# Substitutions in a nanobody against a Dasania acetyltransferase

The target is the [ribosomal protein bS18]-alanine N-acetyltransferase of Dasania: MSTAPLTIRPMQLADVDAVAALNLAATAYPWSPGQFIDSLQSHDCHLLVAGEQLLGFMVLQHSCGESCLLNIAIHPDFHQRGYAHFLLSQGLQRCIGANSSQCYLEVRASNTAAIALYFKTGFEEVGLRKNYYPAVQGREHAKIMIKKLPGSAGDKT

The starting nanobody is: QVQLQESGGGLVQAGGSLRLSCAASRSLPSNINMNWYRQPPGMQRELVATIFANGITYYADSVKGRFTISRDRARNTVYLQMNSLKPEDTGVYYCNAENDDDDDPNTVDYWGQGTQVTVSS

Predicted complex (target, then binder):
Amino acid sequence: MSTAPLTIRPMQLADVDAVAALNLAATAYPWSPGQFIDSLQSHDCHLLVAGEQLLGFMVLQHSCGESCLLNIAIHPDFHQRGYAHFLLSQGLQRCIGANSSQCYLEVRASNTAAIALYFKTGFEEVGLRKNYYPAVQGREHAKIMIKKLPGSAGDKT
Amino acid sequence: QVQLQESGGGLVQAGGSLRLSCAASRSLPSNINMNWYRQPPGMQRELVATIFANGITYYADSVKGRFTISRDRARNTVYLQMNSLKPEDTGVYYCNAENDDDDDPNTVDYWGQGTQVTVSS
Repeated sequence: MSTAPLTIRPMQLADVDAVAALNLAATAYPWSPGQFIDSLQSHDCHLLVAGEQLLGFMVLQHSCGESCLLNIAIHPDFHQRGYAHFLLSQGLQRCIGANSSQCYLEVRASNTAAIALYFKTGFEEVGLRKNYYPAVQGREHAKIMIKKLPGSAGDKT
Repeated sequence: QVQLQESGGGLVQAGGSLRLSCAASRSLPSNINMNWYRQPPGMQRELVATIFANGITYYADSVKGRFTISRDRARNTVYLQMNSLKPEDTGVYYCNAENDDDDDPNTVDYWGQGTQVTVSS
């Protein structure tokens, strides 16, 4: 691990291959490089880095007063250091800055680690989509989770 | 139960320096991340700096190069050295301790009472 401070910076096209490799290392259901390229065109994409070391990324969508967490991952070698919670918390500040009243996400019902992260970060479960995700054996439910955000600038969080 | 107490705030001229301290009432576990937040007048509380349990640091863009966070584990104290202060740095500064796991719903989350920093032009 580099001793350089952590920074969060915008994802660039040149980062896509490294981000896709990180996503593949972090989950059985990674995005393709093409999906990351599409997101650079339309979404709010950021990296967590220490010097030149890529530690993680997040992809947010902001639209019409709401935000959605589309993807987030920390490289498995850096799990359990508070980096995912930190990155997501910074992402929620970006949602507040975009004047979103809430942030929502969809997550595989079996992804207990991610669900626990979302609960720790103040999301609450509000719904279920039956058999939404493809899985190794058949299909898997998605949980819908929401975090309500403070209003305009000047509100306390 | 851990209590956090901030000190070192005050009134300072622009361009000056202050050193904030955050003392914990007892030894903290090794897996604690420490944060400094600030709340400018009439604004939301914002993260200023973090020192993670492993010693790596984070700084908000607005303070990079001017502020330095450090930890003295023997004294159960975290410091924020604030140099080249600007009027925009005015606010109440809060110390916060939280555990370093990402997914424990029974998280540790301690806050101090805050210390006022006022930077005059």

Numbering runs sequentially along each chain rather than following an antibody scheme. The binder's CDR2 lies against target L6, Y83 and F86. Its acidic CDR3 meets the target's Q80–G82 loop, the helix beginning at Y83, and a helix bearing A116 and K120. All structures are predictions, and every change in binding is computed from them rather than measured.

## Design 1: E98A

E98A is strongly disfavored by the calculation. In CDR3, E98 only grazes target H85, yet the alanine variant yields no reliable pose. So slight a contact does not explain the result; the glutamate may support the loop's shape.

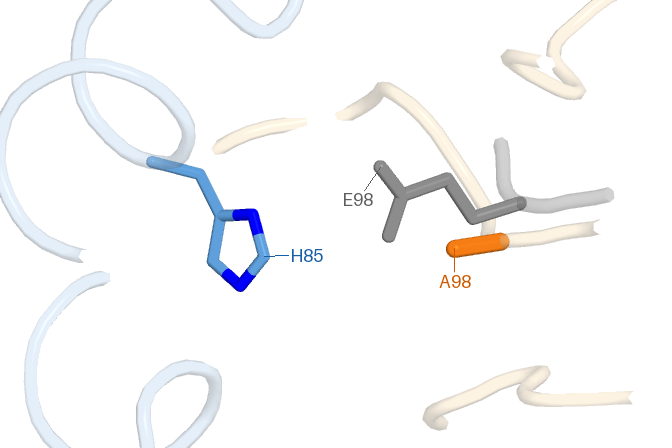
E98A near target H85, with the old side chain gray, the new one orange and target residues blue. Here and below, any dashes link polar atoms that lie close in one sampled model; the text counts only contacts that most of the models share.

## Design 2: F52Y

The calculation strongly disfavors F52Y. The CDR2 phenylalanine nestles against target L6, Y83 and F86, whereas tyrosine leaves the complex without a trustworthy pose. This largely hydrophobic patch may have no room for an added hydroxyl.

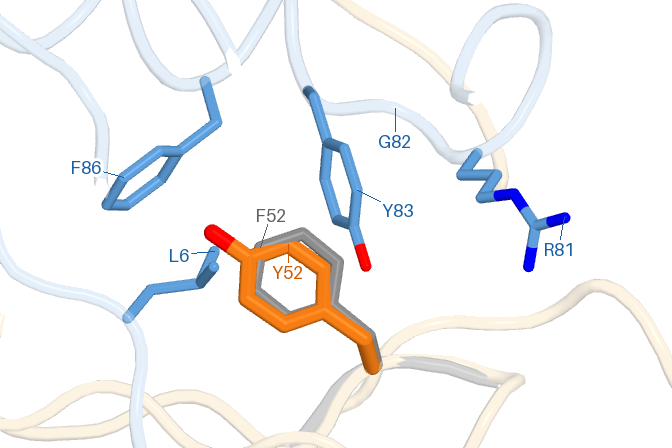
F52Y overlaid on the earlier pose, with target L6, Y83 and F86.

## Design 3: D100A

D100A is favored and becomes the running best. Alanine still rests on target R81 and keeps the backbone hydrogen bond to G82, though not the one to R81. Binder N99 gains a backbone bond to target K120, and binder D103 reaches target A113. The carboxylate appears dispensable, and removing it may ease repulsion within this acidic loop.

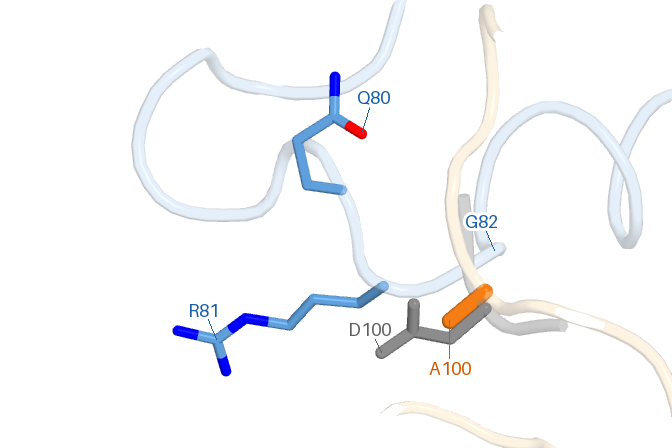
D100A beside target Q80, R81 and G82.

## Design 4: D102N

D102N is disfavored relative to the running best. Aspartate hydrogen-bonds to the backbone of target G82, Y83 and A84; asparagine instead contacts L117 and K120, and binder D101 loses its backbone bond to K120. The first turn of a helix exposes NH groups that suit a negative charge, which probably explains why a neutral amide serves less well.

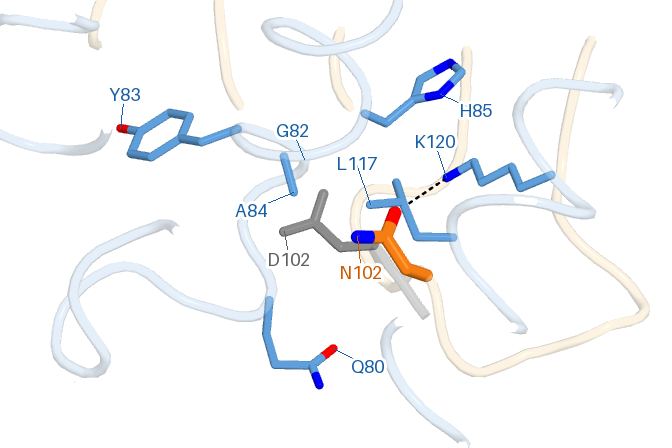
D102N with target G82, Y83, A84, L117 and K120.

## Design 5: T57F/D102F

The calculation disfavors T57F/D102F. Binder F57 keeps the backbone bond to target L6, adds one to A4, and lies along T3–P5. Binder F102 gives up the bonds at the helix start to lean on target L117 and K120. That loss is a plausible cause, although the pair's effects cannot be separated.

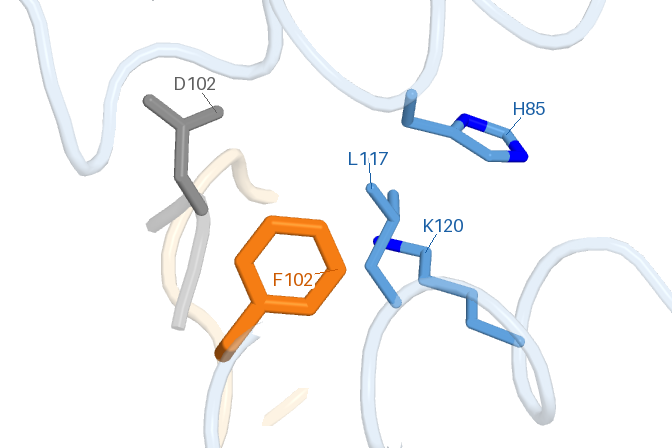
D102F near target H85, L117 and K120, with the old binder overlaid on the new pose.

## Design 6: D102H

D102H is strongly disfavored. Histidine touches target L117 but replaces none of aspartate's bonds to the G82–A84 backbone. Binder D101 and D103 also lose their bonds to target K120 and Q80, respectively, suggesting that aspartate at 102 steadies its neighbors.

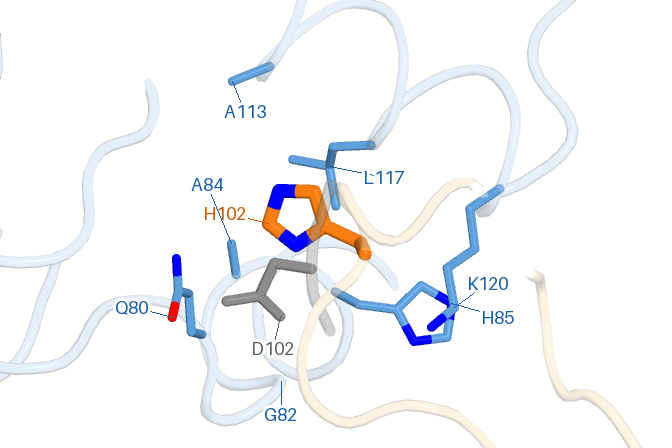
D102H among target Q80, G82, A84 and L117.

## Design 7: A100V

With A100V, the design is strongly disfavored. Valine spreads across target Q80, R81 and G82 but loses alanine's backbone bond to G82. The bonds from binder D101 to target K120 and from binder D103 to target Q80 also disappear. Branching so near the main chain may push the loop out of position.

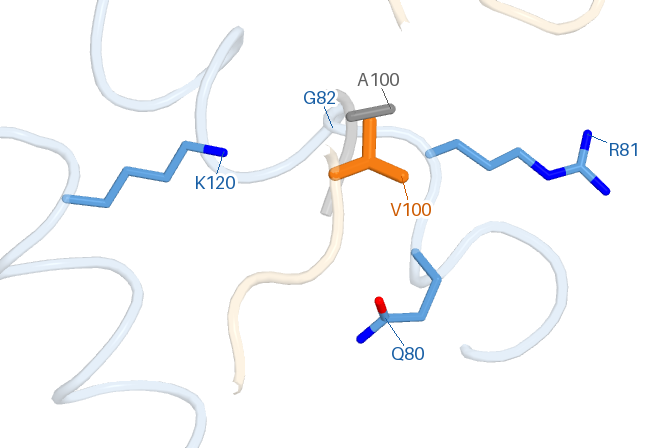
A100V against target Q80, R81 and G82.

## Design 8: N99D

The calculation favors N99D, which joins D100A in the running best. The residue's backbone bond to target K120 persists, while binder D102 gains a salt bridge to that lysine and a contact with target H85. Extra negative charge near K120 may help, though the new contacts are indirect.

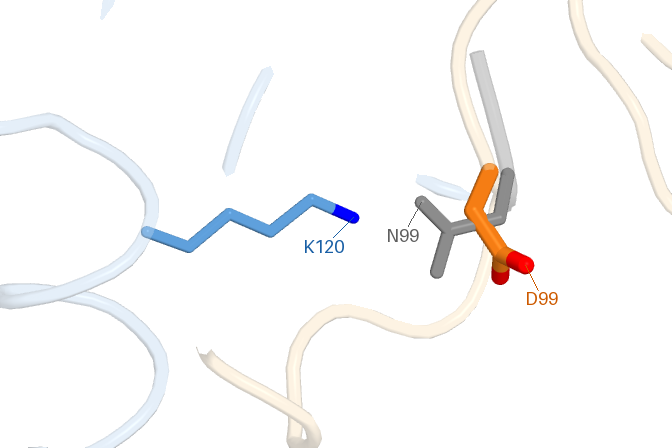
N99D beside target K120.

## Design 9: N54D/D103Y

N54D/D103Y is favored, and both substitutions enter the running best. In CDR2, D54 retains the hydrogen bond to target Y83 and adds a salt bridge with R81. In CDR3, Y103 trades a bond to target Q80 for packing across H79, A113 and L117, while binder D102 loses its salt bridge. Charge pairing and aromatic burial are both plausible benefits, but neither is tested alone.

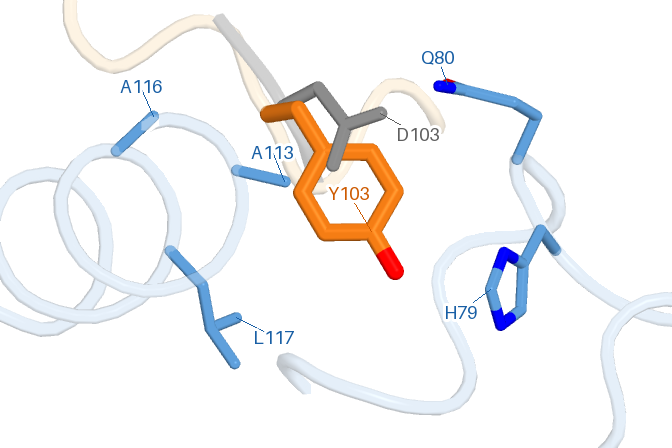
D103Y with target H79, Q80, A113, A116 and L117.

## Design 10: N33R

N33R is disfavored by the calculation. In CDR1, asparagine bonds to the backbone of target R81; arginine instead bonds to the G82 backbone and H85 and touches F86. Elsewhere contacts are reshuffled, and binder Y58 loses a hydrogen bond it has acquired with target Q90. The longer side chain may disturb the fit despite its added contacts.

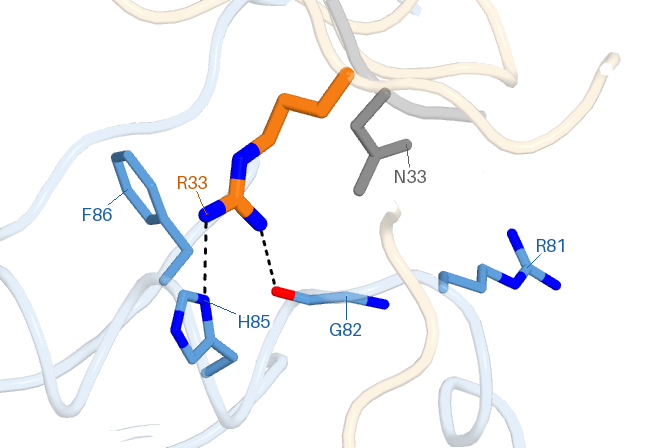
N33R with target R81, G82, H85 and F86.

## Design 11: Y58M/A100T

The calculation strongly disfavors Y58M/A100T. Methionine keeps tyrosine's contacts with target L6 and F86 and reaches T7, I8 and L48, but cannot reproduce the Q90 bond. Threonine adds bonds to the target's Q80 and R81 backbone, yet binder D101 loses its bond to target K120, as with the similarly branched valine. Either substitution could be responsible.

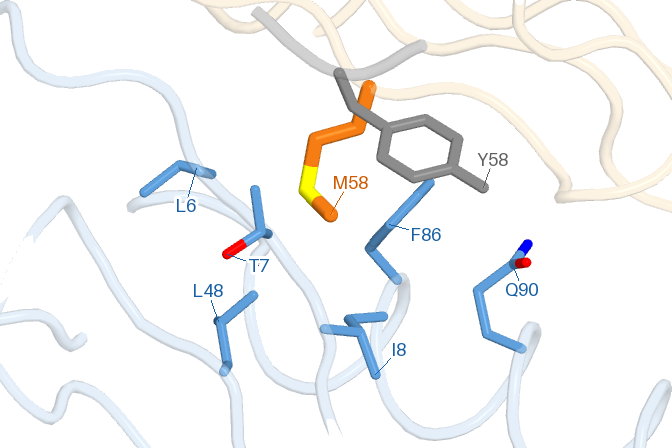
Y58M among target L6, T7, I8, L48, F86 and Q90.

## Design 12: D54V/D102T

D54V/D102T is also strongly disfavored. Valine merely rests on target R81, forfeiting the salt bridge and the Y83 bond. Threonine touches target K120 and abandons aspartate's bonds, now to the A84 and H85 backbone. Two polar anchors vanish together, so their separate costs are unknown.

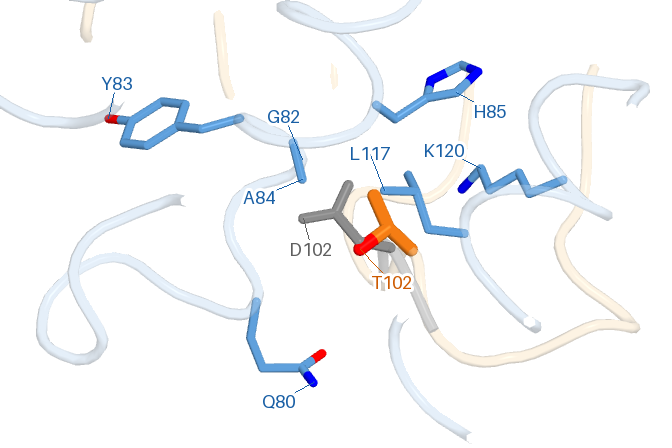
D102T near target G82, A84, H85 and K120.

## Design 13: D104I

The calculation disfavors D104I. Aspartate only brushes target A116 and K120, and isoleucine only brushes K120. The contacts offer no clear explanation, though a hydrophobic side chain with little to bury against may be a liability.

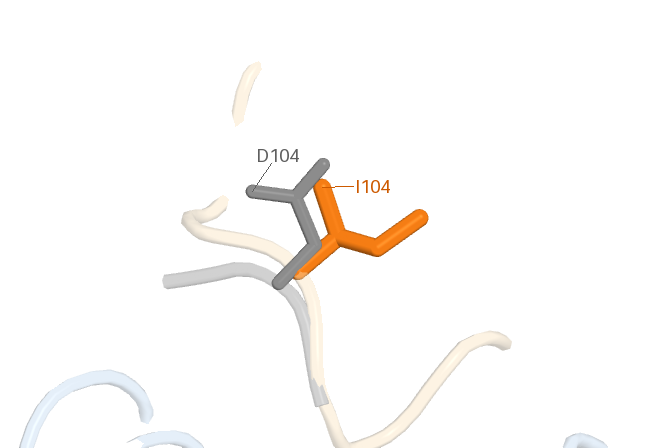
D104I, with no target residue close enough to be drawn.

## Design 14: Y58L/Y103V

Y58L/Y103V is strongly disfavored. Leucine still contacts target L6 and F86 but lacks the Q90 bond, while valine leaves the H79/A113/L117 surface. The pose shifts: framework residues gain contacts, and hydrogen bonds to target L6, Y83 and K120 break. One or both tyrosines probably help set the binder's orientation.

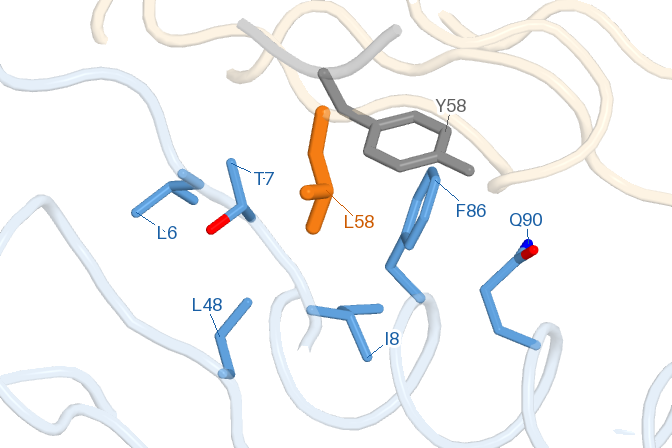
Y58L among target L6, T7, L48, F86 and Q90.

## Design 15: F52W

F52W is strongly disfavored by the calculation. Tryptophan preserves the packing on target L6, Y83 and F86 and even bonds to the R81 backbone, so no lost contact accounts for the outcome. Together with F52Y, it suggests a space that tolerates little beyond phenylalanine.

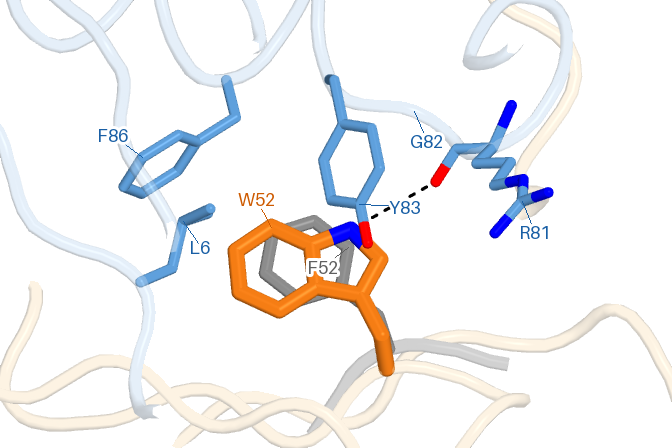
F52W with target L6, R81, Y83 and F86.

## What the target wants

The best design overall carries N54D/N99D/D100A/D103Y: QVQLQESGGGLVQAGGSLRLSCAASRSLPSNINMNWYRQPPGMQRELVATIFADGITYYADSVKGRFTISRDRARNTVYLQMNSLKPEDTGVYYCNAEDADDYDPNTVDYWGQGTQVTVSS

It is strongly favored over the starting nanobody, and its interface is predicted with confidence.

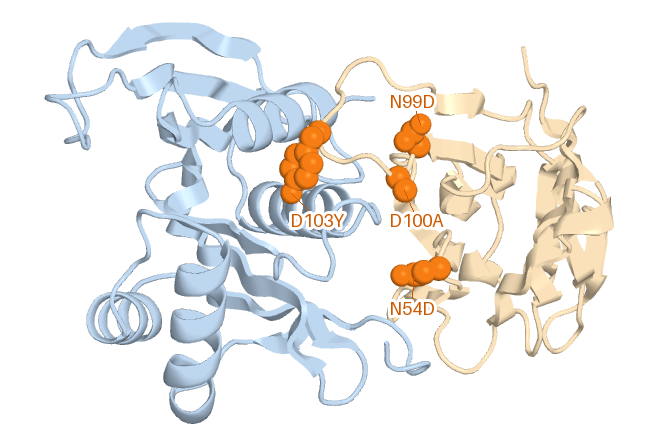
The final complex, with the target pale blue, the binder pale orange and the substituted side chains as orange spheres.

The predictions favor hydrophobic cover for target L6 and F86, supplied by binder F52 with help from L47, I56 and Y58, alongside a backbone bond from binder T57 to target L6. At the target's R81 loop, they favor compact N33 and A100, and at the following helix start, the carboxylate of binder D102. Aspartate is preferred to asparagine at 99, near target K120. Binder D54, facing target R81, and binder Y103, covering target H79, A113 and L117, are favored as a pair. Evidence for keeping Y58 likewise comes only from double substitutions.

The predictions argue against enlarging binder residue 52, branching at 100, arginine at 33, and neutral replacements at 102. They also favor retaining E98 and D104, although both make little contact with the target.